User: The target is an HPr family phosphocarrier protein from Eubacteriales.

Target sequence: MIVKPITFPNHQPLNRTLAAQVVQTASRFDARVMIRRHQKVVNAKSMLGLLSLDADEQNEMFLVCDGADEEAASAAVLPFFEA

Starting binder: SLSRKKMRKRLREFAEEYSEEMKSLSKKLKTLEEYVDFLEELAIKAIEAAKKGPKEYREYMNFLFGDPEEDKGIKEFFKALKALFEEIVKEELQ

Modelled complex:
């Protein structure tokens, strides 16, 4: 399991275009790709999950990748986020 | 059409029931009607994908929802919305 602290690019919530790119990239991997903020965990392979993430500077955000290809998944998805 | 009016009524009822969760989908949407417009857009695309075929429908629904069982803190909202979309699509294809 890989856990990396992340932030939204330009400190703004994902728009539909960027969220779609994240979904398409994460979906290439078998690993679970999740984003955790406080008590909320959303699937990065879900457009609506990603859109439900607000730019909330009060709570840290984490990319969580867990599976056989977790390292490749993390390397592919992490560049969409600053950290 | 009557079908679109029935769909929109169901989407409005859902958005009212889950009004707090709807706020999480976009801060720029502020009114019930704006939430309903957003859900309607997504539901229409699901219907269009289903009319193309089962593969296109499955791909679109996976793109929107992924696997809601993996979510936490918002799981029941996404499960309920996915179920509603599945019912709407089933009725439209009858």
């Amino acid at each position: 399991m890989i856990v990396k602290p992340i932030t939204f690019p330009n400190h703004q919530p994902l728009n539909r275009t960027l969220a779609a790119q994240v979904v398409q990239t994460a979906s290439r991997f078998d690993a679970r790709v999740m984003i955790r903020r406080h008590q909320k965990v959303v699937n990065a392979k879900s457009m609506l999950g990603l859109l439900s993430l607000d730019a909330d500077e009060q709570n840290e955000m984490f990319l969580v990748c867990d599976g056989a290809d977790e390292e490749a998944a993390s390397a592919a998805v992490l560049p969409f986020f600053e950290a | 059409s009557l079908s679109r009016k029935k769909m929109r009524k169901r989407l409005r009822e859902f958005a009212e029931e889950y009004s707090e969760e709807m706020k999480s989908l976009s801060k720029k949407l502020k009114t019930l009607e704006e939430y309903v417009d957003f859900l309607e857009e997504l539901a229409i695309k699901a219907i269009e994908a289903a009319k193309k075929g089962p593969k296109e429908y499955r791909e679109y629904m996976n793109f929107l929802f992924g696997d809601p069982e993996e979510d936490k803190g918002i799981k029941e909202f996404f499960k309920a919305l996915k179920a509603l979309f599945e019912e709407i699509v089933k009725e439209e294809l009858q």

Model: All structures and outcomes here are computed, with each effect inferred by comparing predicted interfaces rather than measured.

User: The first step is F63L+E70K+F78W. Binder F63 rests against target A20, V23 and M47, loop residue E70 touches M34 and hydrogen-bonds to N43, and F78 covers L48 and G49. Does this reduce predicted affinity?

Model: Yes, sharply, so the start remains the working design. No reliable binding arrangement emerges. Reshaping two hydrophobic contacts and reversing a charge could each do harm, and their effects can't be separated.

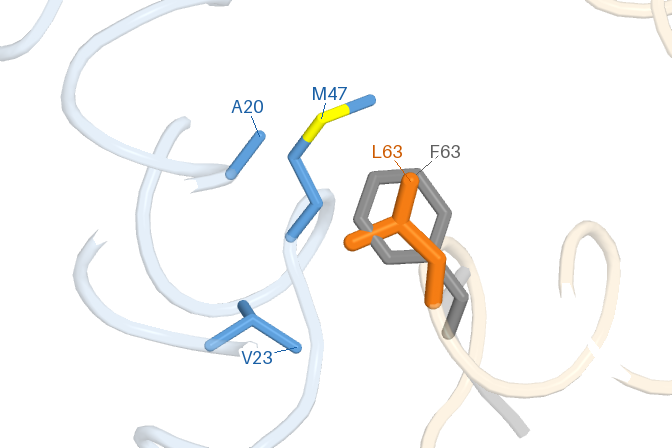
F63L beside target A20, V23 and M47, with the old side chain gray, the new one orange and target residues blue. These views use one predicted model apiece and draw its polar contacts as dashes; the text counts only contacts that most of the models share.

User: Would ordering P68V+D71N give me a better binder? Both sit in a binder loop, where P68 has no steady contact and D71 hydrogen-bonds to the backbone of target N43.

Model: Yes, a better one is predicted, and it becomes the working design. N71 keeps the bond, and V68 has no lasting contact. Removing a charge or freeing the loop from proline may help, but the contacts don't show which.

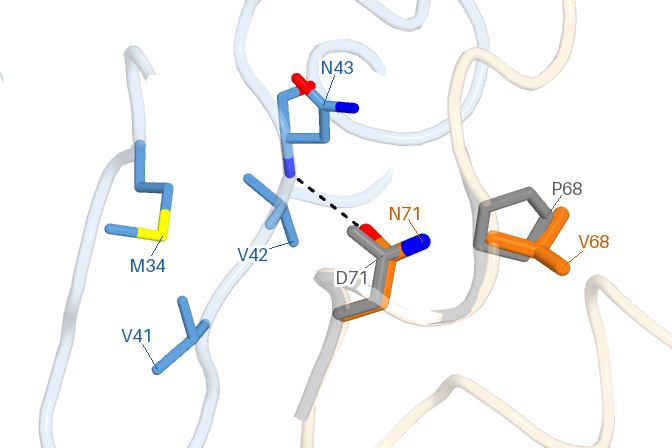
D71N and P68V near target M34, V41, V42 and N43.

User: Does F14L+K72E weaken or strengthen binding? Binder F14, in the first helix, has no regular target partner, while K72 touches target V41 and shares a backbone hydrogen bond with it.

Model: It weakens predicted binding and is dropped. E72 keeps both interactions, L14 stays off the interface, and binder L25 gains target L51. These contacts don't explain the loss.

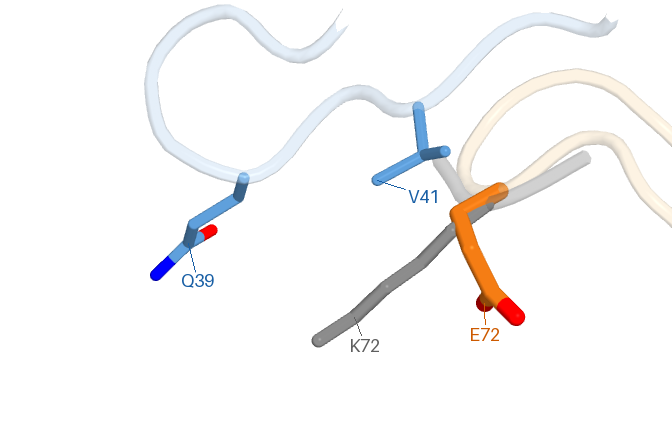
K72E near target Q39 and V41.

User: Does K27Y+Y35K+K72E reduce affinity? Binder K27 forms a salt bridge with target D54, Y35 has no steady contact, and K72 lies against target V41.

Model: No, it raises predicted affinity, and all three mutations are carried forward. Y27 gives up the bridge and meets target P13, E72 still holds V41, and K35 finds no partner. Binder L25 and L42 gain target L51 and L48, so extra hydrophobic contact may be the benefit. K72E appears in both a loss and a gain, leaving its own effect unclear.

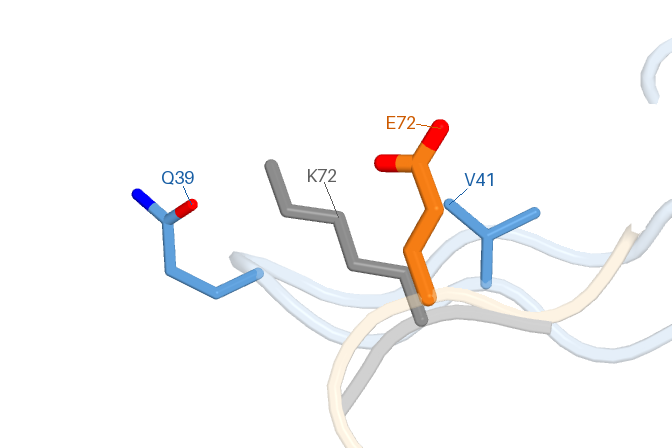
K72E beside target Q39 and V41.

User: Would F63H+F65K be a better binder to order? Binder F63 covers target A20, V23 and M47, while F65 touches L48 and hydrogen-bonds through its backbone to S46.

Model: No, it is predicted to be far worse and is discarded. The binder has no dependable placement. Polar and charged side chains probably suit this greasy surface poorly.

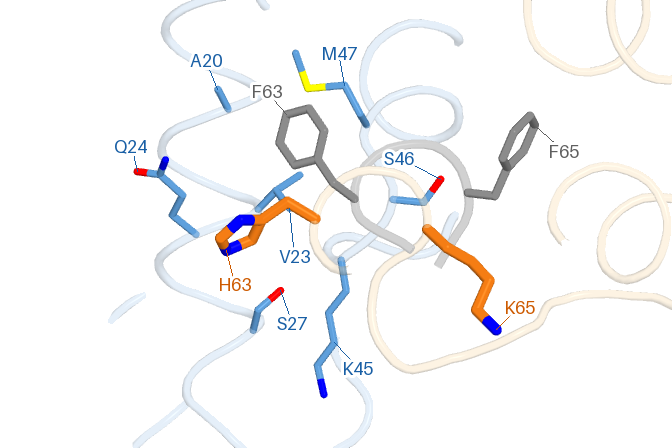
F63H and F65K near target A20, V23, S46 and M47.

User: Does S19P+P54E weaken or strengthen binding? These binder residues sit in the second and fourth helices, neither in steady contact with the target.

Model: It strengthens predicted binding, and both mutations join the working design. Neither new residue engages the target, though binder S24 now meets target D54. Moving a proline may adjust how the helices sit, but that is only an inference.

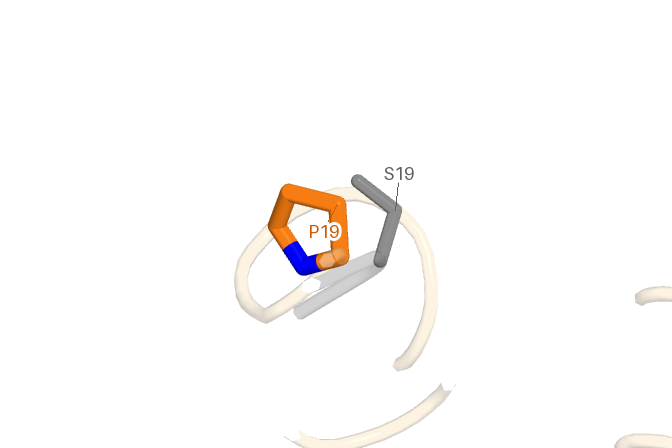
S19P, with no target residue close enough to be drawn.

User: Does S26N+F63H reduce affinity? Binder S26 shares a backbone hydrogen bond with target L51, and F63 sits on A20, V23 and M47.

Model: Yes, predicted affinity falls, so the working design stays. N26 keeps its bond and leans on L51, and H63 retains the same partners. Binder Y27 gains target S52, L53 and D54, but L25 and L42 lose their leucine partners and S24 loses D54. Those losses, or histidine's polarity, may account for it.

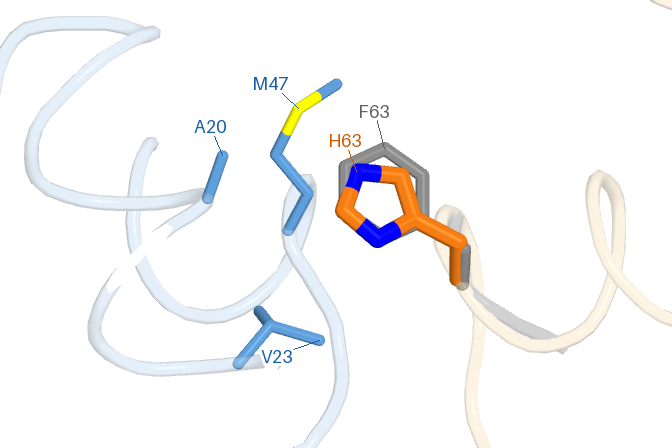
F63H against target A20, V23 and M47.

User: Would ordering G66S+L81F improve on what I have? Binder loop residue G66 grazes target N43, K45 and S46, and L81, in the fifth helix, only brushes L48.

Model: No, a far worse binder is expected, so it is set aside. No trustworthy complex is modelled. Glycine permits backbone shapes that other residues resist, which this loop may need, although the bulkier F81 could contribute.

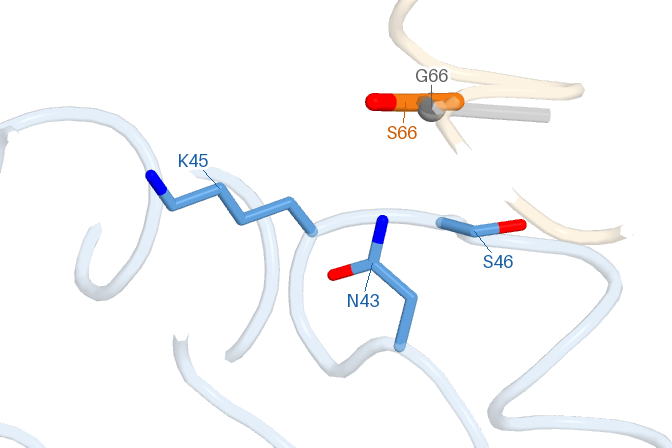
G66S near target N43, K45 and S46.

User: Does L25I+F63L+G66E weaken or strengthen binding? Binder L25 touches target L51, F63 covers A20, V23 and M47, and G66 skims N43, K45 and S46.

Model: It greatly weakens predicted binding and isn't kept. The binder's position is too uncertain to read contacts. Losing the ring at 63 and losing the glycine both recur from earlier large drops, making each a suspect.

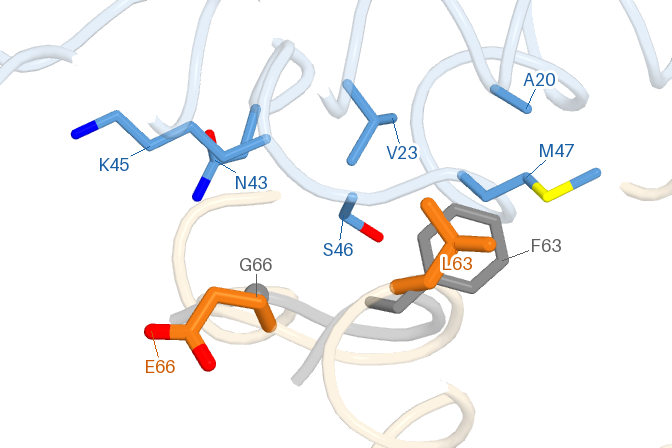
F63L and G66E near target A20, V23, N43, K45, S46 and M47.

User: Does L25V+G66H reduce affinity? Binder L25 lies on target L51, and G66 sits lightly by N43, K45 and S46.

Model: Yes, the predicted drop is large, and the working design stands. H66 hydrogen-bonds to N43 and presses against K45 and S46, while the shorter V25 hardly reaches L48 or L51. Binder L42 loses target L48, and Y27 replaces S26 in bonding to L51. The added contacts at 66 may come at the price of loop strain.

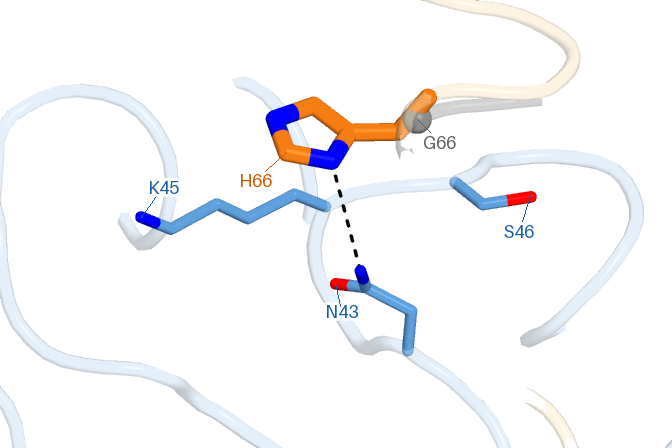
G66H beside target N43, K45 and S46.

User: Would ordering L25V+L64M get me a better binder? Binder L25 contacts target L51, and the backbone of L64 hydrogen-bonds to S46, M47 and L48.

Model: No, a worse one is predicted, so neither mutation is kept. M64 preserves those bonds and adds contact with M47 and L48, but V25 has no steady partner and binder L42 loses L48. Valine may be too short to stand in for leucine.

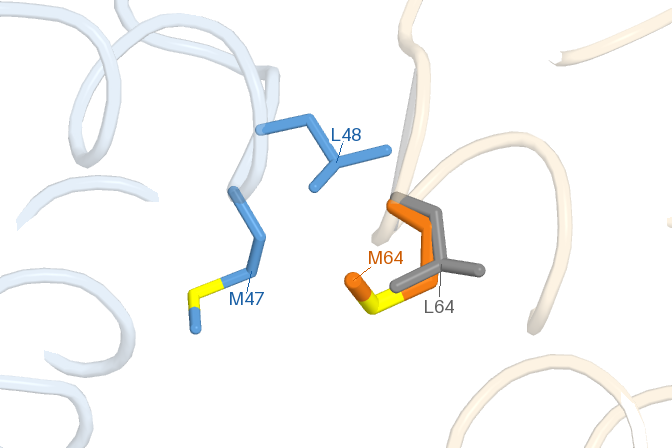
L64M beside target M47 and L48.

User: Does S26V+F65V weaken or strengthen binding? Binder S26 bonds to the backbone of target L51, while F65 bonds to S46 and touches L48.

Model: Predicted binding weakens greatly, and the pair is dropped. V26 loses its bond, and V65 keeps S46 but loses L48. Binder L25 shifts toward target L48 and S52, and F38 loses L51. The smaller side chain at 65 probably leaves L48 less well covered.

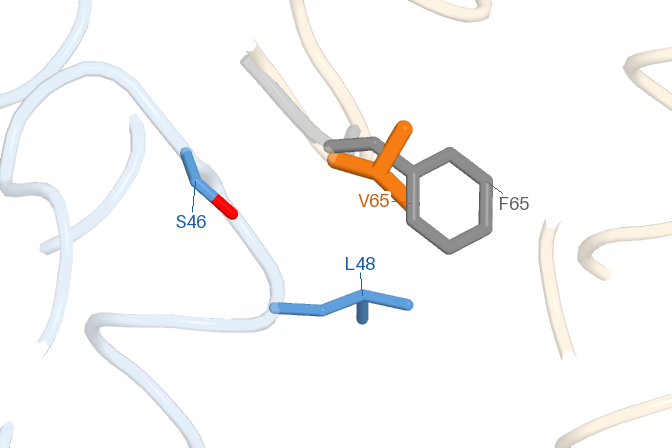
F65V near target S46 and L48.

User: Does F65S+F78A reduce affinity? Both binder phenylalanines contact target L48, with F65 also bonding to S46 and F78 reaching G49.

Model: Yes, by a wide predicted margin, so the working design is unchanged. S65 and A78 make only glancing contact, and the binder shifts, with its F77 meeting L48 as its L42 lets go. Removing both rings likely dismantles the hydrophobic cradle around L48.

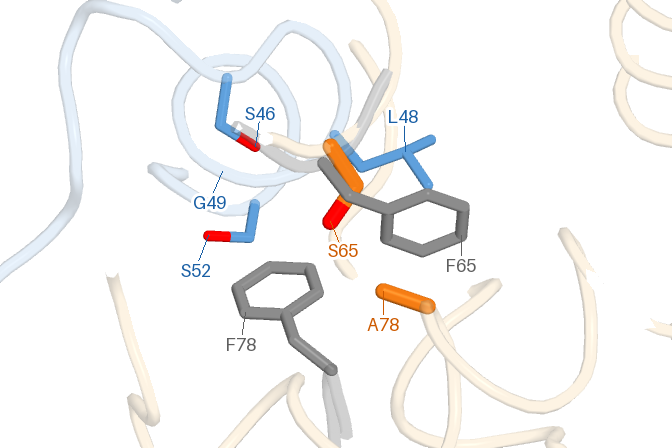
F65S and F78A near target S46, L48, G49 and S52.

User: Would L42F+F65I be a better order? Binder L42, in the third helix, and F65 both touch target L48.

Model: No, it is predicted to bind worse and isn't adopted. F42 still touches L48, while I65 loses it and keeps only the backbone bond to target S46. Binder S26 also loses its bond to L51. Hydrophobicity alone seems insufficient at 65, where the ring's reach may matter.

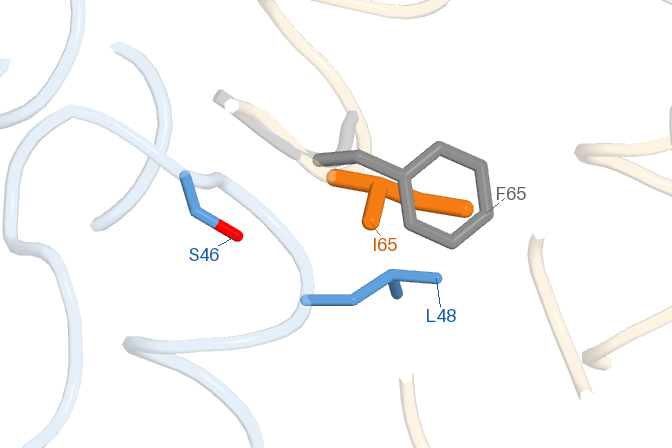
F65I near target S46 and L48.

User: Does E41Y+L64M+N71S weaken or strengthen binding? Binder E41 forms a salt bridge with target R16, L64 bonds to the S46–L48 stretch, and N71 bonds to the backbone of N43.

Model: It weakens predicted binding severely and is discarded. M64 keeps its bonds and rests on M47 and L48, but Y41 loses R16, and both S71 and binder D67 lack the former bonds to N43. Losing these polar anchors is a plausible cause.

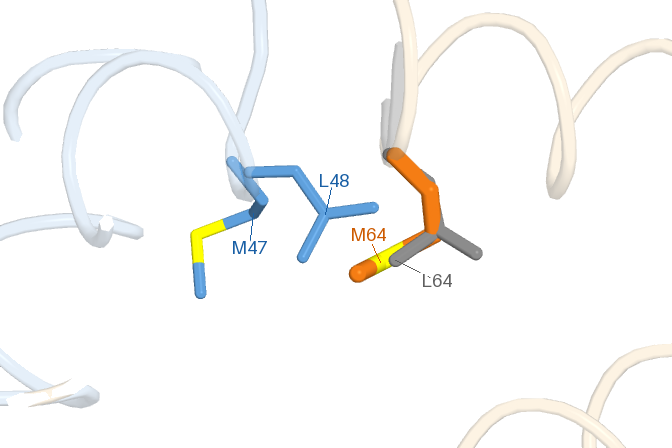
L64M against target M47 and L48.

User: Does S24A+F63Y+L81F reduce affinity? Binder S24 hydrogen-bonds to the backbone of target S52 and touches D54, F63 covers A20, V23 and M47, and L81 brushes L48.

Model: Yes, predicted affinity is lower, so it isn't kept. Y63 retains its partners and F81 settles against L48, but A24 has no hydroxyl for the S52 bond. Binder S26 and F38 also lose target L51. These losses may outweigh the added contact.

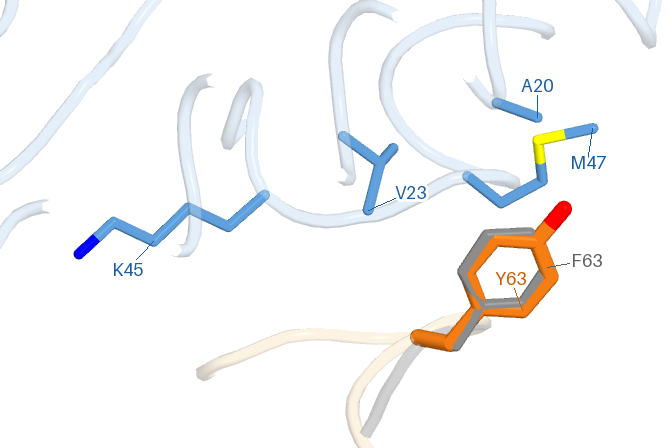
F63Y near target A20, V23, K45 and M47.

User: Which design comes out best, and what does this target want?

Model: The best carries S19P+K27Y+Y35K+P54E+P68V+D71N+K72E. It is predicted to bind far better than the start, with a confidently modelled interface.

Final sequence: SLSRKKMRKRLREFAEEYPEEMKSLSYKLKTLEEKVDFLEELAIKAIEAAKKGEKEYREYMNFLFGDVEENEGIKEFFKALKALFEEIVKEELQ

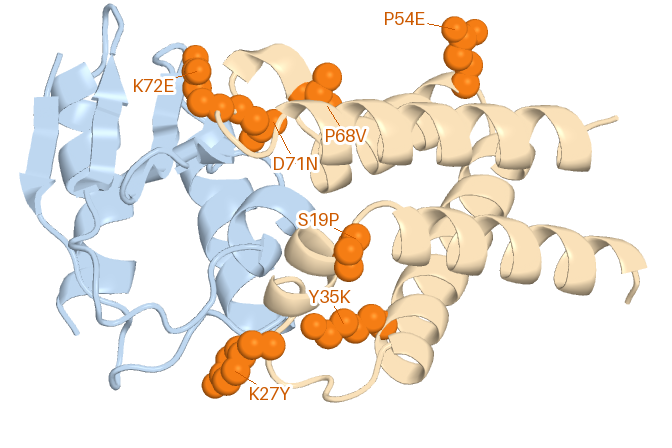
The final complex, with the target pale blue, the binder pale orange and side chains that differ from the start as orange spheres.

The predictions favor large hydrophobic side chains at the center: binder F63 on target A20, V23 and M47, with L42, F65 and F78 around L48, and L25 and F38 on L51. Binder backbone at 63 to 65 hydrogen-bonds to target S46, M47 and L48, and glycine is favored just after it at 66.

Around the edge, they favor an acidic binder residue at 41 facing target R16, a hydroxyl at 24 for S52, and side chains such as E70 and N71 that hydrogen-bond to N43. Backbone bonds from binder 26 to L51 and from 72 to V41 complete the rim, while the salt bridge to target D54 appears dispensable.

Since every step combines mutations, individual roles remain inferences. The predictions argue against shrinking the central phenylalanines or making them polar, shortening L25, replacing G66, and giving up the polar anchors for extra contact elsewhere.